The surface this binder covers is a mostly helical patch, with an adjoining loop, near the C-terminal end of its target, a transposase family protein from an unclassified Spiroplasma. The binder is a 64-residue minibinder with three helices. All structures and outcomes here come from computer prediction, and none has been measured in an experiment.

Target, possibly one domain of the full protein: MIKLYFKYFVNYQSIIIDVTESTIQRPKKVKNNIIQEKRKKHTIKTQVIIEKDSKKIISSYFSYGKNHDFKILKNSKTKFLSETTILVDLGYQGIQNIHKNVLLPKRKSKKNPLTKEEKKNNKAISKMRVVIEHVFAILKKFKIISEKYRNRRKKFALRFNLIASIYNLQLLI

Starting design: DKSEKIKEIFKEFIKEDPDATFYDLVDSVEDVIEELRKSGNHSLAKIIEKYLDEFLKEKKEENK

In silico complex, binder last:
């Protein structure tokens, strides 16, 4: 899998991690078990890490669509400075075991309603996650990323990384 | 300078993927140029096309 680059020492105060999906052409020959999932196995999940304040993409990691978000993070072997604050959604449950400064939303339940402080934290997390969703929306204006990708080789990752690099130069705004 | 950063991206493209060919770089960059043209980003498309042409000239001289 191809990474854009690893720059954990640049703008390390706060980062946001999320995954976006793109559809790819179905494999022509596959072994058993590929057909039964509700979500098509023919997706590419792209893990993107952005620096919160600059909104620059500092890492990309590509996985086929069967892997859960936290597993993709572990497989990427991405390293973070211990003081870096990581903002993620609940798909990253378990990240607290490998990094201390994590902001994860807390889910309310009928038995455990959210405290005032937990509501405040959830709101802050939601606001920051809007940032990465906006980044994904900009990238998805490219049909290469948003529509069915016809090339099944590594060429999706190369096109994604090129588009992400152009975005980082602020040439798409 | 943004032009130097774009040239560095092309160099890293070849370096980062040992299975990528010269053809793969050209094909990928041309696809992005076309997307920029379709979205109305003509000046950016021309800039990237210019640097692709420069990169191709440099690569051709190295392969001689």
């Amino acid at each position: 899998m191809i990474k854009l680059y690893f720059k954990y020492f640049v703008n390390y105060q706060s980062i946001i991690i999320d995954v976006t999906e793109s559809t790819i052409q179905r494999p022509k020959k596959v072994k058993n078990n590929i057909i039964q999932e509700k979500r098509k196995k023919h997706t590419i999940k792209t893990q993107v890490i952005i620096e919160k304040d600059s909104k620059k993409i500092i890492s990309s990691y590509f996985s086929y669509g069967k892997n859960h978000d936290f597993k993709i993070l572990k497989n990427s072997k991405t390293k973070f400075l211990s003081e870096t604050t990581i903002l993620v959604d609940l798909g990253y449950q378990g990240i607290q075991n490998i990094h201390k400064n994590v902001l994860l939303p807390k889910r309310k339940s009928k038995k455990n309603p959210l405290t005032k402080e937990e509501k405040k934290n959830n709101k802050a997390i939601s606001k920051m996650r809007v940032v990465i969703e906006h980044v994904f929306a900009i990238l998805k204006k490219f049909k290469i990323i948003s529509e069915k990708y016809r090339n099944r080789r590594k060429k999706f990752a190369l096109r994604f990384n090129l588009i992400a690099s152009i975005y980082n130069l602020q040439l798409l705004i | 300078d943004k032009s130097e950063k774009i040239k560095e991206i092309f160099k890293e493209f070849i370096k980062e993927d040992p299975d990528a060919t010269f053809y793969d770089l050209v094909d990928s960059v041309e696809d992005v140029i076309e997307e920029l043209r379709k979205s109305g980003n003509h000046s950016l498309a021309k800039i990237i096309e210019k640097y692709l042409d420069e990169f191709l000239k440099e690569k051709k001289e190295e392969n001689k």

Residues numbered above 64 belong to the target, and lower numbers to the binder unless stated otherwise. Each candidate is made from the best design so far, initially the starting design, and its edits are kept only if it ranks higher.

Problem. Is the E35P + L36A candidate predicted to bind more strongly or more weakly than the starting design?

Solution. Far more weakly. In helix 2, E35 lies against F142, K143 and I144 and hydrogen-bonds to the K143 backbone, while L36 rests on F142. The candidate cannot be placed reliably on the target. Proline probably distorts the helix, and alanine offers little hydrophobic surface.

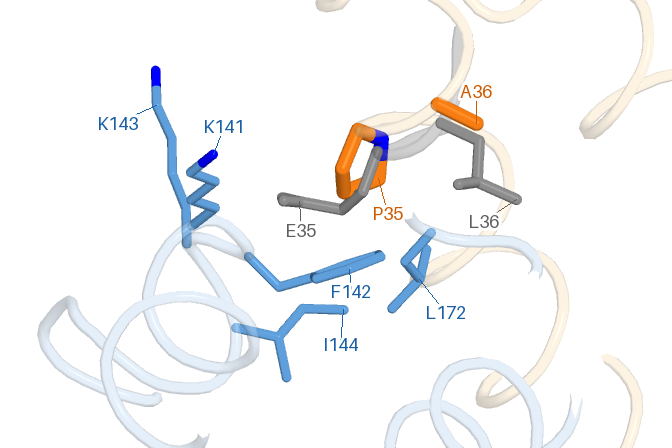
E35P + L36A beside target F142, K143 and I144, laid onto the earlier pose, with old side chains gray, new ones orange and target residues blue. Each close-up shows one of several predicted models, with close polar atoms joined by dashes; the text follows the consensus of the predictions, so the two can differ.

Problem. How should D27N + S28R rank against the best design so far in predicted binding?

Solution. Far below it. In helix 2, D27 forms a salt bridge with R159, and S28 hydrogen-bonds to the same arginine. No dependable binding position emerges after the edits. Removing an acid and adding a base beside a positive target residue plausibly turns attraction into repulsion.

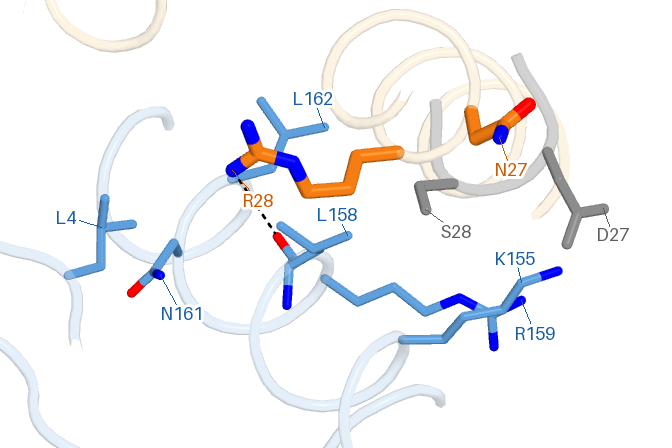
D27N + S28R near target K155, L158, R159 and L162.

Problem. Would you expect F10E + D27E to help the binder engage the target?

Solution. No, it should hinder engagement severely, and the modelled placement is uncertain. D27E keeps the charge that pairs with R159 but lengthens its reach. F10, in helix 1, only grazes L162, so it may matter more to the binder's own core, where glutamate would fit poorly. Either edit could be responsible.

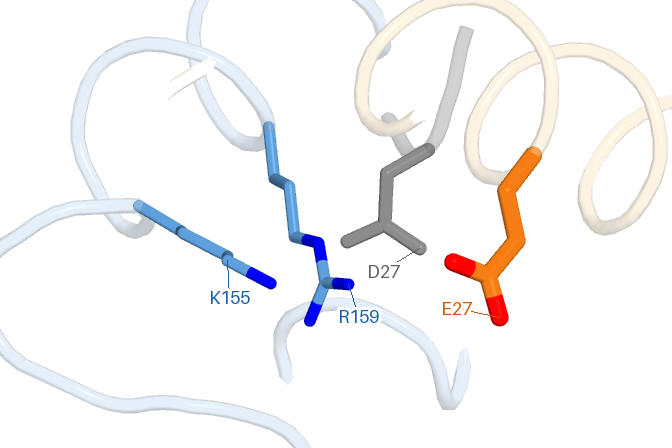
D27E with target K155 and R159.

Problem. Will D19E + I48Y let the binder engage the target more strongly in the model?

Solution. No, less strongly. Loop residue 19 goes from brushing K154 to a hydrogen bond involving backbone, and Y48 in helix 3 touches I166 as isoleucine did. However, K2 and L44 both lose L171. The bulky ring may disturb the fit at this end of the site.

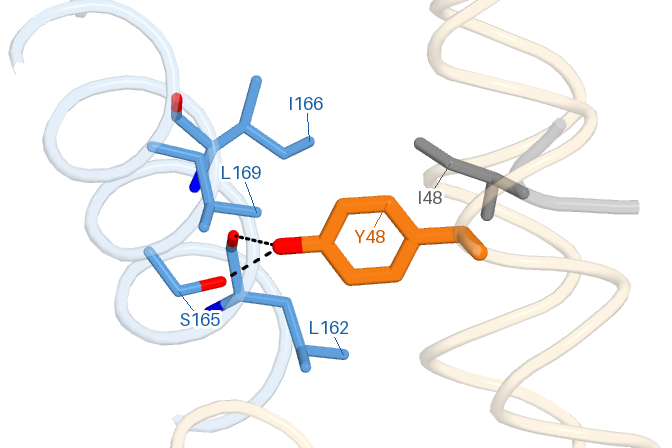
I48Y near target L162, S165, I166 and L169.

Problem. Which better describes I9S + D31Q: a stronger predicted binder than the best design so far, or a weaker one?

Solution. A weaker one. I9 in helix 1 sits against S165 and L169, whereas serine only skims the surface. Q31 in helix 2 meets I144 but gives up the salt bridge to R159. The binder moves, bringing K5 near the like-charged target K56. Lost hydrophobic bulk is one plausible cause.

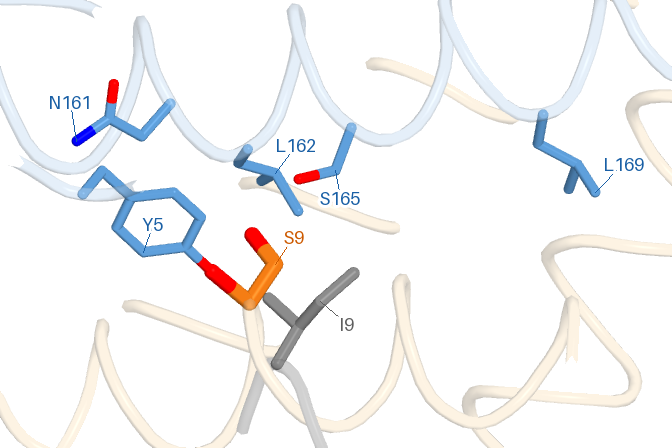
I9S near target N161, L162, S165 and L169.

Problem. Where should K2Q + F13I + D24Y + L44M rank in predicted binding?

Solution. Below the best design so far. In helix 2, Y24 replaces a salt bridge to K155 with contact along K155 and a hydrogen bond to R159. I13 keeps L158, Q2 moves from L171 to L169, and M44 in helix 3 leaves L171 for I166, L169 and Q170. As the binder shifts, S28 and D31 lose close packing with R159. The new contacts apparently do not repay the losses.

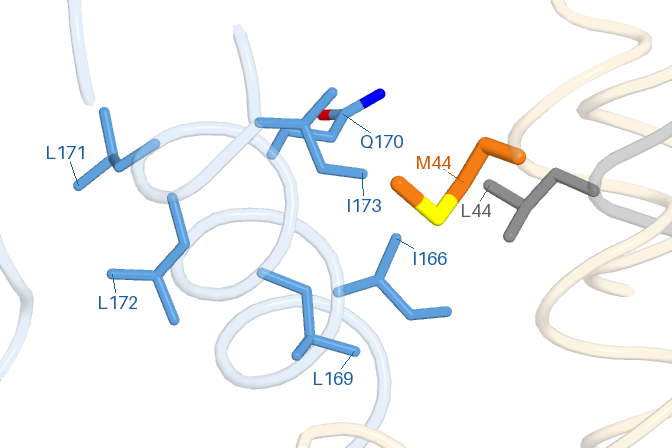
L44M among target I166, L169, Q170 and L171.

Problem. Is F10N + F13I + D31E + V32I expected to improve engagement?

Solution. No, it should hinder it. In helix 2, I32 extends its contact from I163 to I144, L162 and I166, and E31 keeps the R159 salt bridge. N10 still grazes L162 and I13 still meets L158, but the binder shifts, parting K2 from L171 and K5 from L169. Removing both phenylalanines may loosen helix 1, though no edit is isolated.

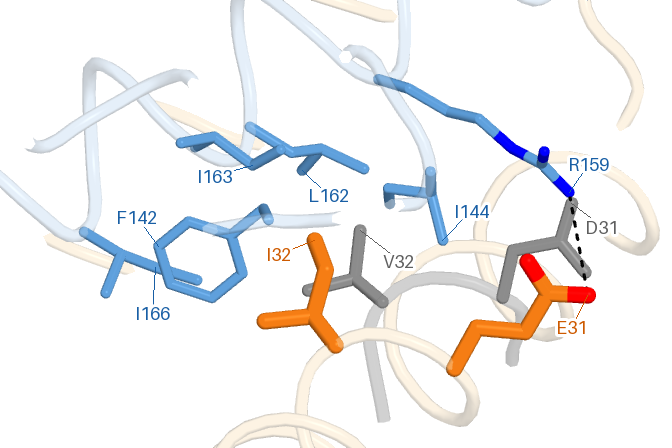
D31E + V32I near target I144, R159, L162, I163 and I166.

Problem. Will I6T + D31S strengthen predicted binding?

Solution. No, it weakens it greatly, leaving no trustworthy arrangement of the two proteins. Serine cannot reproduce the salt bridge from D31 to R159. I6 in helix 1 makes only light contact with L169 and L171, but a more polar, less helix-friendly threonine could unsettle the fold.

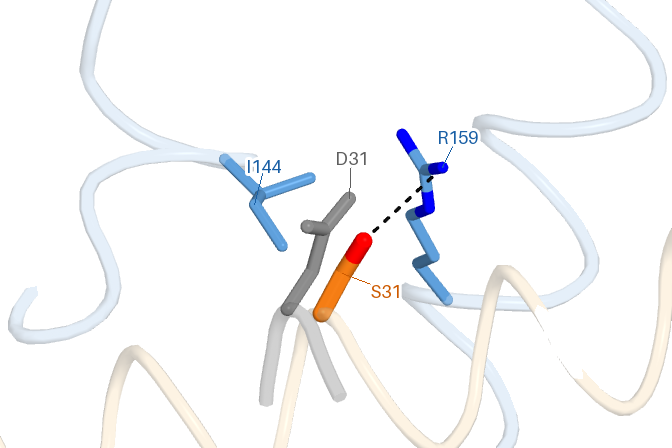
D31S with target I144 and R159.

Problem. Does I9T + L44F make a stronger or a weaker predicted binder?

Solution. A weaker one. The binder settles differently: residue 9 leaves S165 and L169 for N161 and L162, and residue 44 leaves L171 for F142, I166 and Q170. Together with the I9S candidate, this suggests that a small polar side chain at position 9 holds helix 1 in place less well, although the larger F44 could also cause the movement.

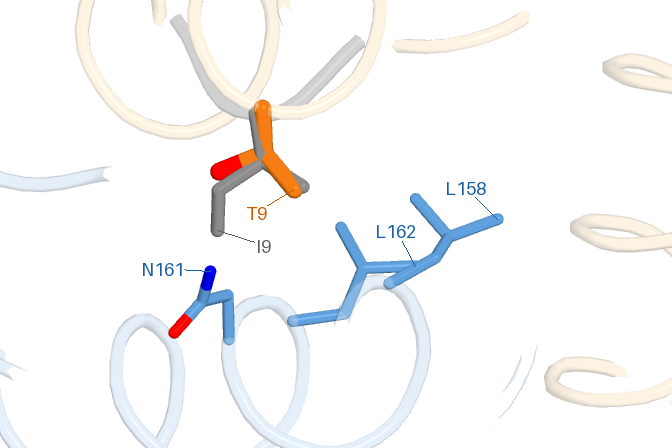
I9T near target L158, N161 and L162, with the old binder laid onto the new pose.

Problem. How should E16Q + D31S rank against the best design so far in predicted binding?

Solution. Above it. E16 in helix 1 has no lasting target contact, whereas Q16 lies against L158 and hydrogen-bonds to N161. A neutral amide is probably easier to bury beside leucine than a charge. S31 trades R159 for I144, while I9 gains I166 and V32 gains F142. Since D31S also appears in the I6T candidate, its effect evidently depends on its company. Both edits are carried forward.

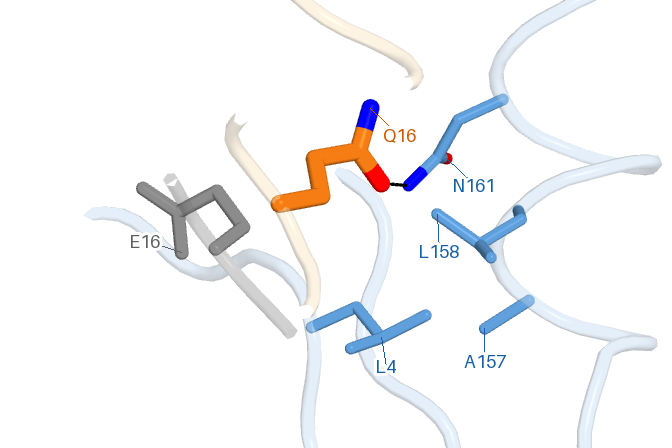
E16Q with target A157, L158 and N161.

Problem. Would you expect F13Y + S28D to help this binder engage the target?

Solution. Yes, it should help. S28 now touches the target only lightly, but D28 nestles against I144 and R159 and forms salt bridges with R150 and R159. An acid suits this basic pocket and is the likelier contributor, since Y13 simply retains phenylalanine's contacts with L158 and L162. Both edits are carried forward.

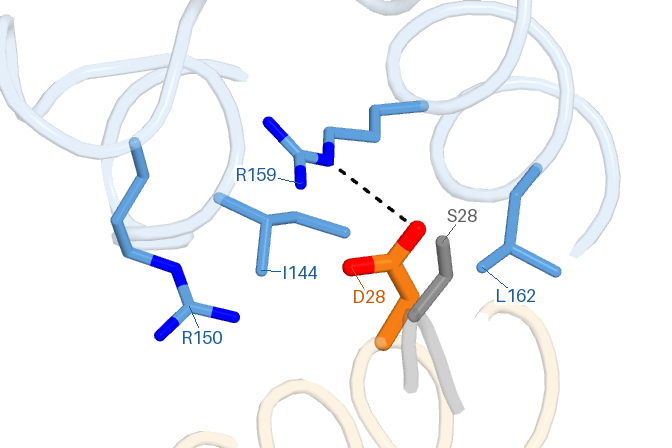
S28D among target I144, R150, R159 and L162.

Problem. Will V32I + S39D let the binder engage the target more strongly in the model?

Solution. No, about as strongly. I32 adds I144, L162 and I163 to valine's contacts with F142 and I166. At the end of helix 2, previously uninvolved position 39 just reaches K141. Meanwhile D28 loses its bridge to R150, so gains and losses may cancel. Neither edit is kept.

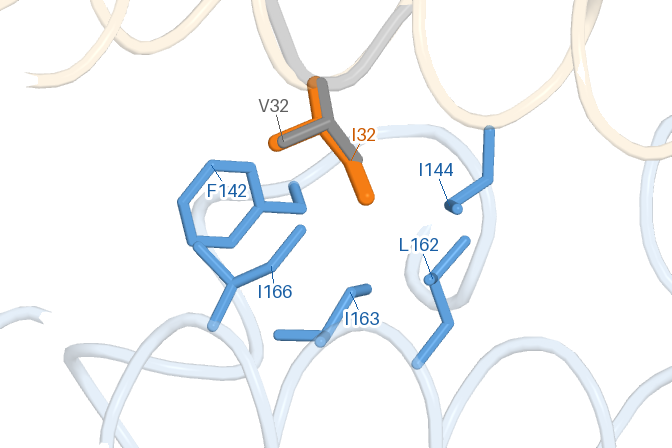
V32I among target F142, I144, L162, I163 and I166.

Problem. Which better describes Q16N + L44K: a stronger predicted binder, or a weaker one?

Solution. A weaker one. The shorter N16 loses L158 and the N161 hydrogen bond, touching target M1 instead. Residue 44 moves from Q170 to L171 and I173, putting a charge beside hydrophobic groups. The binder shifts, and both D27 and D28 lose salt bridges to R150. Glutamine's extra reach appears useful, but lysine may share the blame.

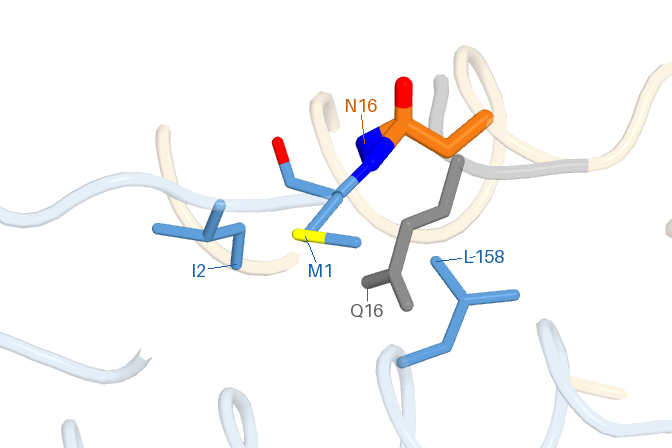
Q16N near target M1, I2 and L158, with the old binder laid onto the new pose.

Problem. How should K5Y + D24N + N41M + L44Y rank in predicted binding?

Solution. Far below the best design so far. The binder adopts a different orientation. Y5 in helix 1 abandons L169 and L172 for target F6 and K56, and neutral N24 loses the K155 salt bridge. Loop residue M41 and Y44 both reach F142, and Y44 hydrogen-bonds to Q170. These contacts seem poor substitutes for the previous fit.

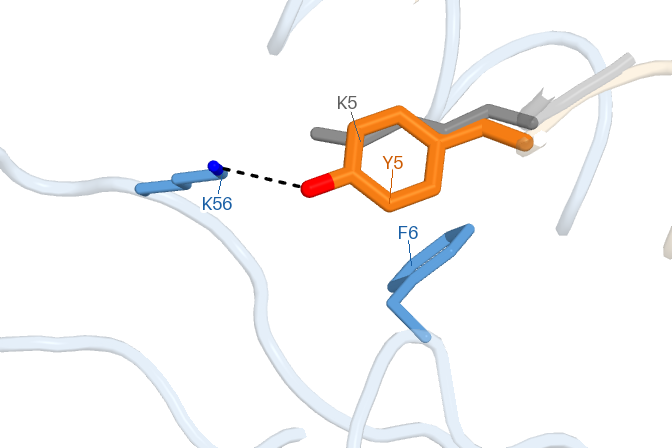
K5Y with target F6 and K56, with the old binder laid onto the new pose.

Problem. Would you expect A20V + D24T + S31R + E35M to aid engagement?

Solution. No, it should hinder it. T24 gives up the salt bridge to K155, and M35 the one to K143, although methionine touches K141 and F142. R31 lies against I144, while D27 and D28 lose R150. Loop residue 20 loses its faint contact with L158. Two fewer acids and an added base probably suit this positive surface poorly.

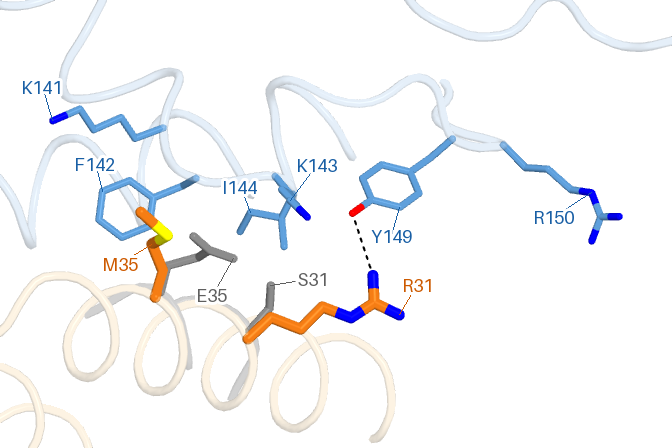
S31R + E35M near target K141, F142, K143, I144 and R150.

Problem. Will K5Q + S39D + S43Y + I48L give stronger predicted engagement?

Solution. Yes, stronger. In helix 3, Y43 reaches I173 where serine made no lasting contact, and L48 keeps I166. Q5 retains L169 but not L172, D39 brushes K141, and D19 closes onto K154, although D28 loses R150. Added hydrophobic contact and a more negative binder are both plausible reasons, and no edit can take the credit alone. All four are carried forward.

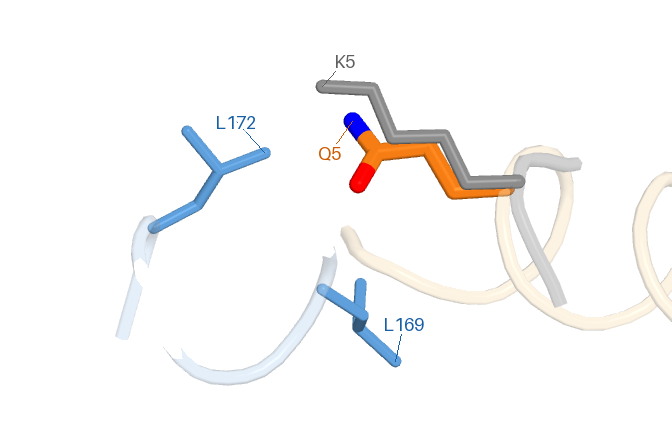
K5Q with target L169 and L172.

Problem. Is Q5W + D28Y + S31E + L36M a stronger or a weaker predicted binder than the best design so far?

Solution. A much weaker one, with no reliable placement. D28Y replaces the acid paired with R159 by a bulky ring, which the added acid at the lightly contacting position 31 does not rescue. W5 and M36 also alter the contacts with L169 and F142. Crowding and the lost charge pair are reasonable suspects.

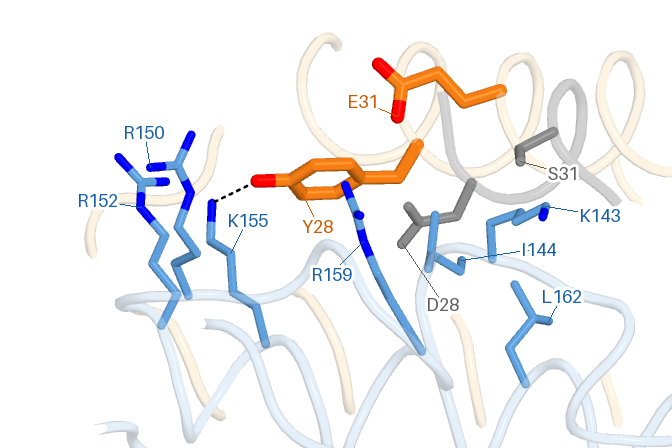
D28Y + S31E near target K143, I144, R150 and R159.

Problem. Where should K2P + N41Y rank in predicted binding?

Solution. Far below the best design so far. Both positions begin at the fringe of the interface. P2 now rests on L169 and L172, and Y41 swaps a light touch on Q170 for F142. But the binder shifts, breaking the salt bridges from D27 to R150 and from E35 to K143, and parting D19 from K154. New contacts at the edge seem to cost more valuable ones elsewhere.

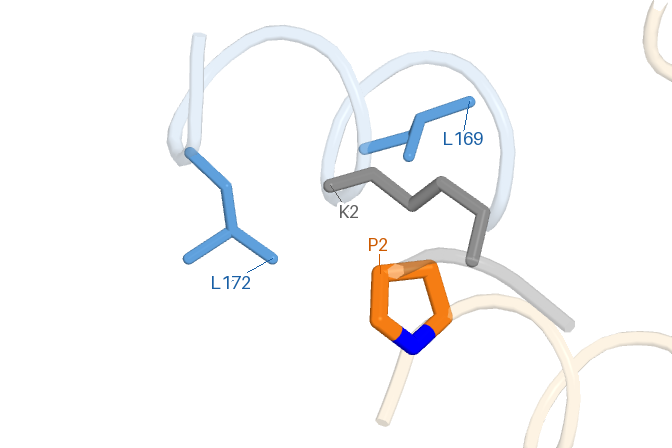
K2P near target L169 and L172, with the old binder laid onto the new pose.

The best design overall carries K5Q + F13Y + E16Q + S28D + D31S + S39D + S43Y + I48L. It is predicted to bind far better than the starting design, with a confidently modelled interface.

Final design: DKSEQIKEIFKEYIKQDPDATFYDLVDDVESVIEELRKDGNHYLAKILEKYLDEFLKEKKEENK

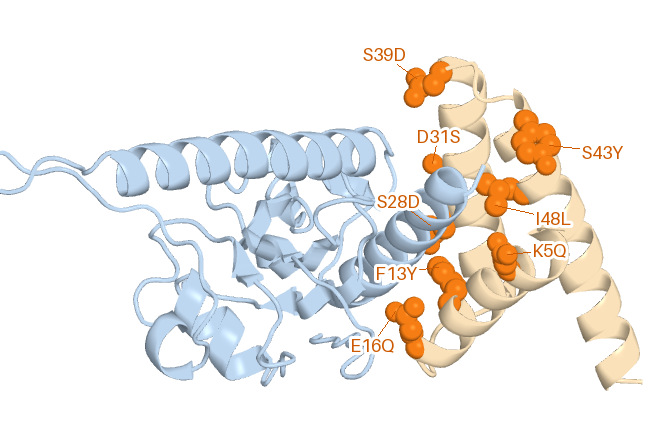
The whole final complex, with the target pale blue, the binder pale orange and side chains that differ from the start as orange spheres.

The predictions favor a binder that meets this target's basic residues with acids: D19 for K154, D24 for K155, D27 for R150, D28 for R159 and E35 for K143. For the hydrophobic strip alongside, they favor I6 and I9 at L169, Y13 and V29 at L162, V32 and L36 at F142, L48 at I166 and Y43 at I173. L44 lies against Q170, and position 16 suits a neutral amide long enough to cover L158 and hydrogen-bond to N161.

They disfavor removing the acids at 24, 28 and 35, adding arginine at 28 or 31, and putting small polar residues at 6 or 9. Replacing F10 with a polar residue, introducing proline, altering L44, or adding large side chains at 5 or 41 also accompanies weaker predicted binding. Because every candidate combines edits, these are trends rather than isolated effects. Across them, extra contacts tend to help only when the binder keeps its position on the target.